The target is an alpha amylase C-terminal domain-containing protein from Streptomyces ipomoeae.

Target sequence: WQDGWKCQHAWPEIMRMVAFRNATRGESVANWWDNGGDAIAFGRGSKGYVAINHESSSLSRTYQTSLPAGTYCNVQNNTTVTVNGSGQFTATLGSNTALAIYAGKSSC

Starting minibinder: HLSDDEIADRLIRRAIRYMRENAENRRGAEEFRRRMRRFVRRVEERSNISEELRKKKILAIILLLLMQ

A model of the two together, with the target as the first chain:
């Protein structure tokens, strides 16, 4: 998936997830959450956070992260989220959608 | 026999289980990632797919990237 040809012609969502992986490379899993079914979320150290909803219904949650407080771009839908002083943010994920934010990407 | 939607669901659920279990079973991970890549490529070669299958393809790509 890190083919130079693919990156030049890939969908923006794919290219931004490559950037997420590069920004979080080598970091361990932190702040794991799941619903016991088809939804999971976890951080990559203090460098990123990802949430995945494969349920048939919408999922709204407040997620715990180790990210510094601030504004982050959710690269999956080009909206911003705000992580507060406790490392938390709230987001709604539709069915079969994901969210990804990472340090250094504060605007879309 | 299985539709692309059913194949996607099975692959995505297996990837979610893998992530939940912290990839402790390394013996299956490479072959599973190869199977997911093959599925995504096959769906990308189709000229007209449903919005639901498109979303599942994107989820499969995300999970592939996360399992590395």
């Amino acid at each position: 998936w890190q083919d130079g040809w693919k990156c030049q012609h890939a969908w923006p969502e794919i290219m931004r997830m490559v950037a997420f992986r590069n920004a979080t490379r080598g970091e361990s899993v932190a702040n794991w959450w799941d619903n016991g079914g088809d939804a999971i979320a976890f951080g990559r150290g203090s460098k990123g956070y990802v949430a995945i909803n494969h349920e048939s219904s919408s999922l709204s949650r407040t997620y715990q992260t180790s990210l510094p407080a601030g504004t982050y771009c959710n690269v999956q839908n080009n909206t911003t989220v705000t992580v507060n002083g406790s490392g938390q943010f709230t987001a709604t994920l539709g069915s079969n959608t994901a969210l990804a934010i990472y340090a250094g990407k504060s605007s879309c | 026999h299985l539709s692309d939607d059913e194949i996607a669901d099975r692959l995505i659920r297996r990837a979610i289980r893998y992530m939940r279990e912290n990839a402790e079973n390394r013996r299956g991970a490479e072959e599973f990632r190869r199977r997911m890549r093959r599925f995504v490529r096959r769906v990308e070669e189709r000229s007209n797919i449903s919005e639901e299958l498109r979303k599942k393809k994107i989820l499969a790509i995300i999970l592939l990237l996360l399992m590395q």

All structures and outcomes here come from a prediction model, and real binding may differ.

Q: The binder's I16, in helix 1, rests against the target's D38 and I40. What does I16M do?

A: The candidate ranks about the same, so the starting sequence remains the working design. Methionine keeps both neighbors and reaches the target's I52 and H54. There seems to be room for a longer nonpolar chain, but no reward for it.

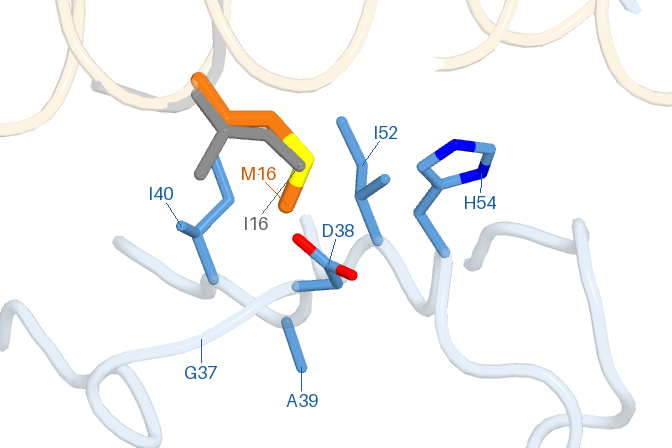
I16M near the target's D38, I40, I52 and H54, with the old side chain in gray, the new one in orange and target residues in blue. Dashes in these pictures mark polar contacts in a single prediction; some don't hold up in repeat predictions, and the text doesn't count them.

Q: In binder helix 3, K55 lies against the target's N96 and L64 against its W1. How does K55I+L64K fare?

A: It is predicted to bind far more weakly and is dropped. I55 still meets N96, but K64 has no lasting target contact, and the binder's L65 loses the target's M17. A charge in this hydrophobic stretch of helix may be costly, though the swap at 55 could also be responsible.

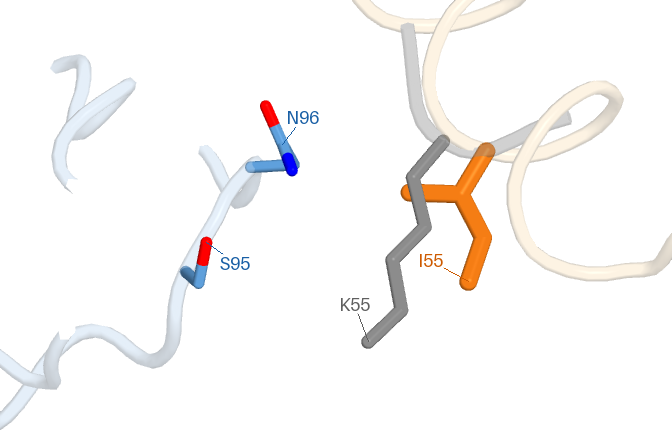
K55I beside the target's S95 and N96.

Q: E31, in binder helix 2, has no regular contact with the target. What comes of E31P?

A: This candidate ranks better and becomes the working design. Proline makes no lasting contact either, but the binder's A23 now meets the target's W32, and its V40 trades the target's W1 for W5. Proline restricts the backbone and often suits the first turn of a helix, so it may help set the binder's shape.

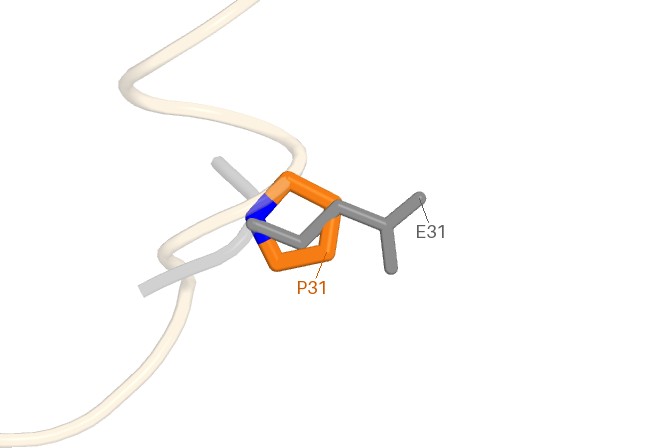
E31P, with no target residue near enough to draw.

Q: L63, in binder helix 3, sits against the target's I52. What about its isomer, through L63I?

A: The ranking hardly moves, and leucine stays. Isoleucine, which branches closer to the backbone, only grazes I52, and the binder's M19 loses the target's F42. This patch apparently tolerates slightly looser packing.

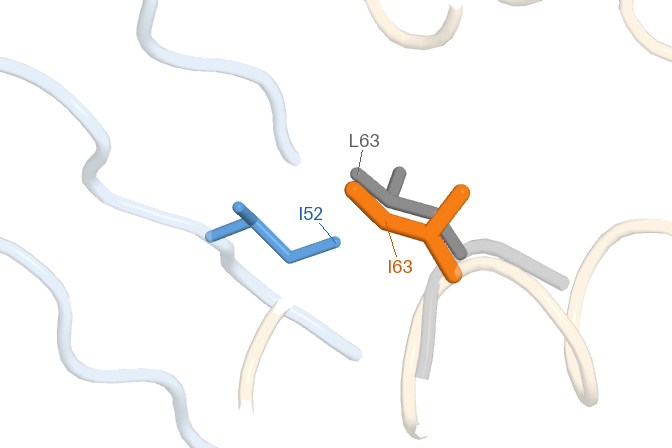
L63I next to the target's I52.

Q: The binder's loop residue E24 touches the target's V29 and hydrogen bonds to its backbone. What happens with E24N?

A: Predicted binding is essentially unchanged, and the edit is not kept. Asparagine preserves both interactions, which suggests that a polar group is enough here and the negative charge is dispensable. A salt bridge also appears between the binder's R20 and the target's D34.

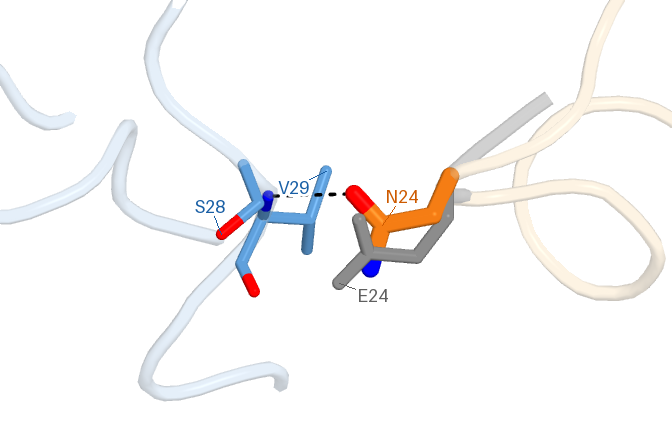
E24N by the target's S28 and V29.

Q: I61, in binder helix 3, leans on the target's I14. Where does I61M land?

A: Level with the working design, which stands. Methionine keeps I14 and adds the target's W11, while the binder's L65 picks up the target's V18. Either nonpolar side chain seems to cover this surface adequately.

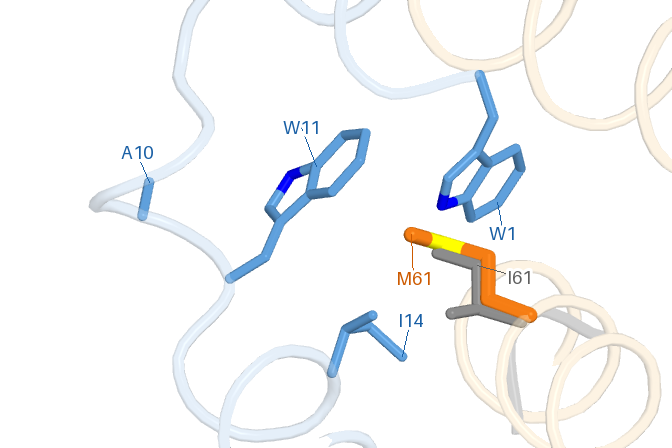
I61M among the target's W1, A10, W11 and I14.

Q: The binder's M19, in helix 1, touches the target's I40 and F42, and its I62, in helix 3, touches the target's M17. What is the effect of M19I+I62L?

A: The pair ranks about the same and is set aside. Both residues keep their partners, with I19 adding the target's W32 and L62 its V50 and I52, while the binder's L59 loses the target's H54. These swaps preserve hydrophobic character, which may matter more here than exact shape.

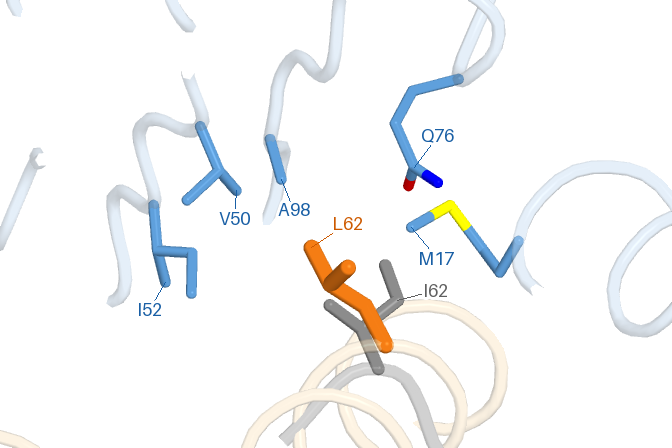
I62L near the target's M17, V50, I52, Q76 and A98.

Q: In binder helix 1, D9 hydrogen bonds to the target's H54. R20 lies against the target's W32 and D34 and hydrogen bonds to its G37 backbone. How does D9N+R20I turn out?

A: It ranks far worse and is discarded. The model cannot place the binder reliably, so there are no new contacts to interpret. Isoleucine lacks arginine's reach and hydrogen bonding, making R20I a plausible cause, but D9N also removes a charge and neither edit is tested alone.

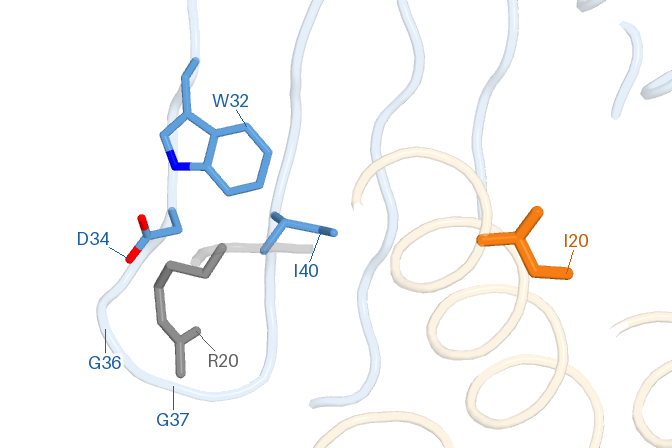
R20I laid onto the working design's pose, near the target's W32, D34, G36, G37 and I40.

Q: V40, in binder helix 2, rests on the target's W5. What does V40M bring?

A: Much weaker predicted binding, so valine stays. Methionine makes no consistent contact with the target. Its longer chain may fit poorly or disturb the binder's own helices, but the contacts alone do not explain so large a drop.

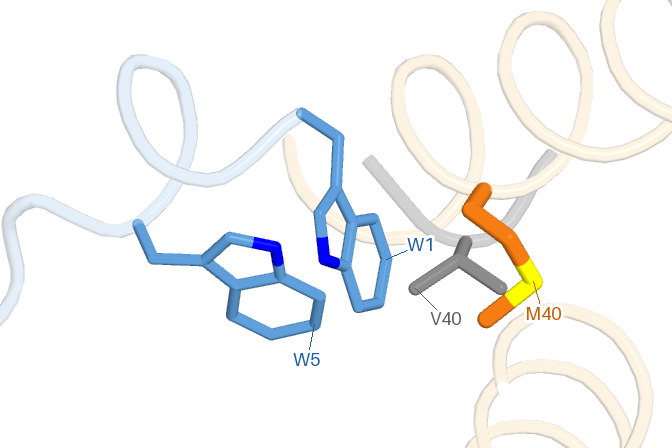
V40M with the target's W1 and W5.

Q: The binder's loop residue A23 touches the target's V29 and W32, and its V40 still touches the target's W5. How does A23R+V40T compare?

A: It comes out about even, and neither edit is adopted from this candidate. R23 keeps W32, gives up V29 and forms a salt bridge with the target's D34. T40 loses W5, hinting that lost contact alone is not what hurts V40M, since threonine at least keeps valine's shape. The two edits could also be offsetting each other.

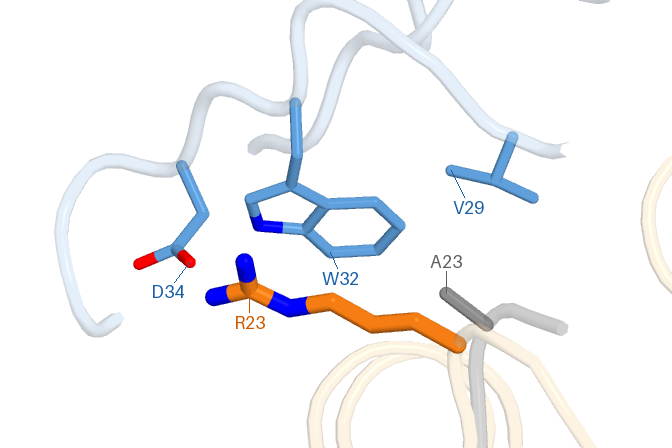
A23R beside the target's V29, W32 and D34.

Q: L59, in binder helix 3, nestles against the target's H54, N96 and T97. What follows from L59K?

A: The candidate is predicted to bind much more weakly and goes no further. Lysine loses T97, yet reaches the target's I52 and N53 and hydrogen bonds to H54, N96 and the N53 backbone. Those bonds probably fail to repay the cost of taking a charged group out of water, even with polar neighbors.

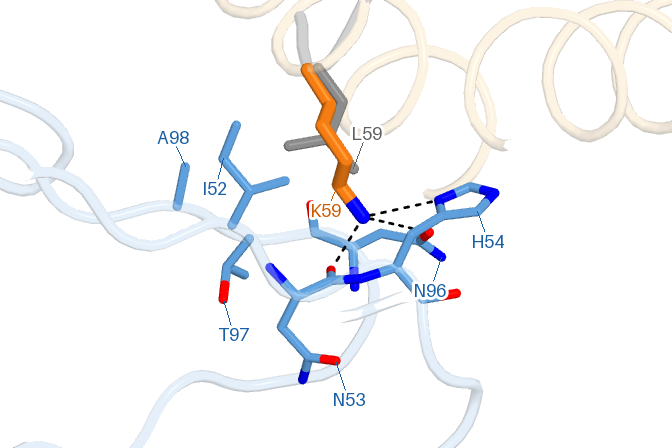
L59K among the target's I52, N53, H54, N96 and T97.

Q: In binder helix 1, I16 covers the target's D38 and I40, and M19 its I40 and F42. What does I16K+M19Y do?

A: It ranks far worse, and the working design is unchanged. No dependable binding arrangement emerges. Both positions have accepted other nonpolar chains, so a charge beside I40, a bulky tyrosine beside F42, or both may be to blame.

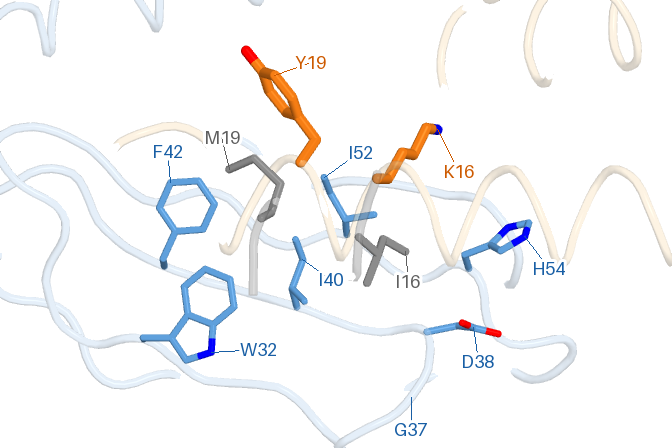
I16K+M19Y laid onto the working design's pose, near the target's W32, D38, I40 and F42.

Q: The binder's I62 contacts the target's M17 from helix 3. How does an aromatic ring fare there, with I62F?

A: There is no clear change in rank, and isoleucine remains. The ring keeps M17 and spreads across the target's F20, V50, I52, Q76, A98 and A100. Elsewhere, the binder's I58 loses the target's E13 and its L59 loses H54, so the extra coverage may be offset by shifts along the helix.

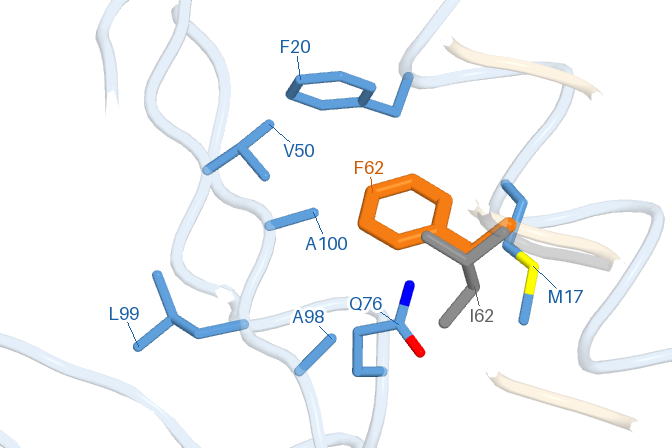
I62F among the target's M17, F20, V50, Q76, A98 and A100.

Q: The binder's loop residue A23 touches the target's V29 and W32, while L64, in helix 3, by now has no regular target contact. What is the result of A23R+L64I?

A: Predicted binding is tighter, and both edits join E31P in the working design. R23 lies against W32, this time without the D34 salt bridge, and I64 makes no lasting contact. Arginine may cover the tryptophan better, or isoleucine may suit the binder's own packing, but the contacts do not settle which edit helps.

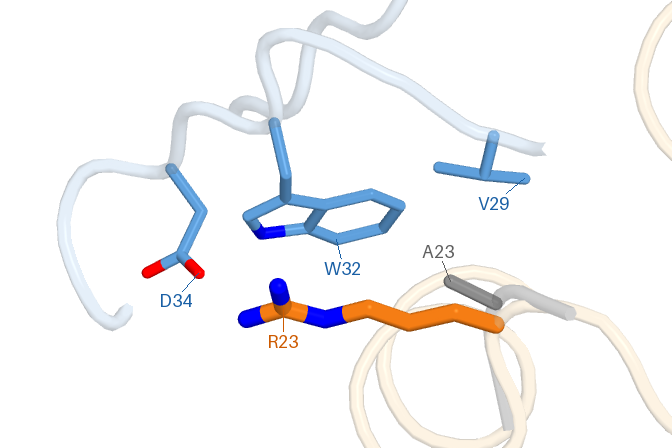
A23R near the target's V29, W32 and D34.

Q: R13, in binder helix 1, lies along the target's D38 and forms a salt bridge with it. What happens with R13V?

A: The ranking falls sharply, so arginine is retained. Valine only brushes D38 and the target's H54, the binder shifts position, and its L66 loses the target's M17. The charge pair likely helps anchor the binder, and a short neutral side chain cannot replace it.

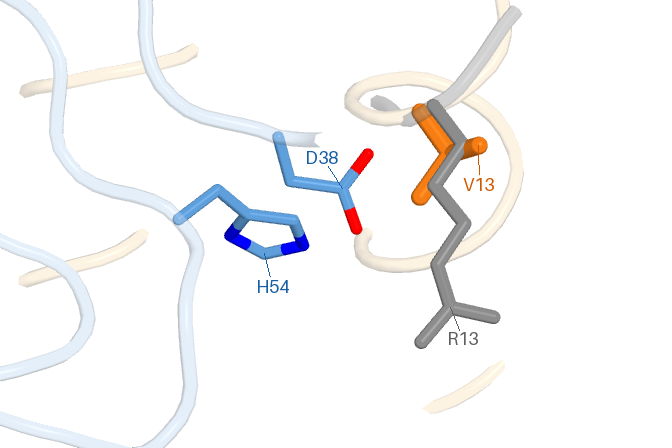
R13V by the target's D38 and H54.

Q: I12, also in binder helix 1, sits against the target's H54. How does I12V do?

A: It ranks about the same and is not carried forward. Valine still touches H54, and the binder's I16 now does too, although its D9 loses the hydrogen bond to that histidine. A slightly smaller nonpolar residue appears sufficient.

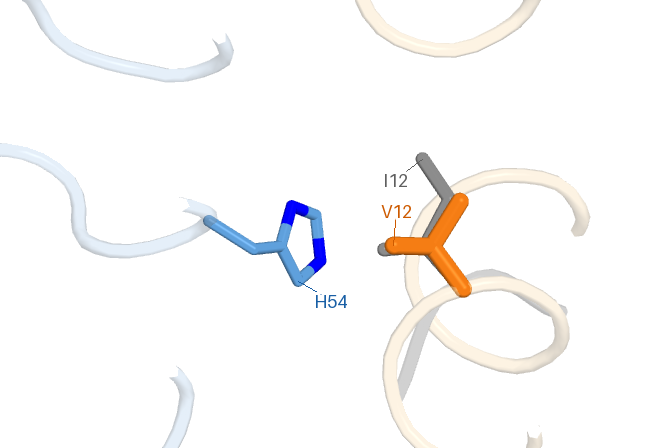
I12V against the target's H54.

The best design overall carries A23R+E31P+L64I. It ranks far better than the start, and the model is confident in its interface.

Final minibinder: HLSDDEIADRLIRRAIRYMRENRENRRGAEPFRRRMRRFVRRVEERSNISEELRKKKILAIILILLMQ

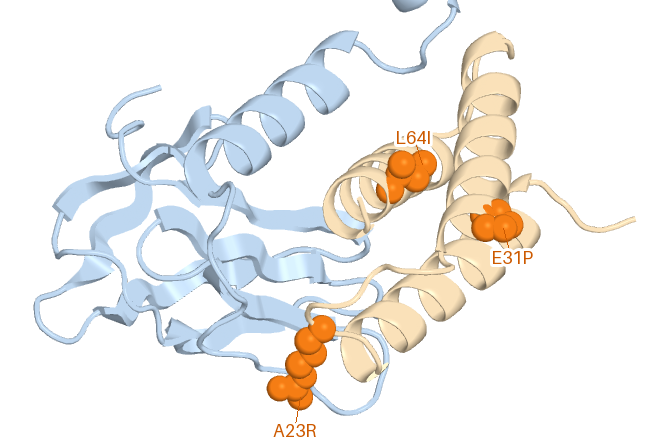
The final complex, with the target in pale blue, the binder in pale orange and the side chains that differ from the start as orange spheres.

The predictions favor a hydrophobic center built from binder helices 1 and 3. The binder's I16 and M19 cover the target's I40 and F42, while its I61, I62, L63, L65 and L66 cover the target's I14, M17, F42, V50 and I52. Several of these positions accept other nonpolar residues, though added contacts bring no clear gain. Binder position 59 favors leucine over lysine against the target's H54, N96 and T97, and position 12 takes isoleucine or valine beside H54.

Around that center, the model favors arginine at binder position 13, paired with the target's D38. The best design also keeps R20 reaching the target's W32, D34 and G37, has R23 on W32, and offers a polar side chain at 24 to the target's V29 backbone. Away from direct contact, proline is favored at binder position 31, and 64 is nonpolar in the best design.

The edits to avoid, by these predictions, are R13V, L59K and V40M, along with the pairs K55I+L64K, D9N+R20I and I16K+M19Y, where the blame cannot be divided. Every candidate that puts lysine in place of a hydrophobic residue ranks far worse, even when it adds hydrogen bonds.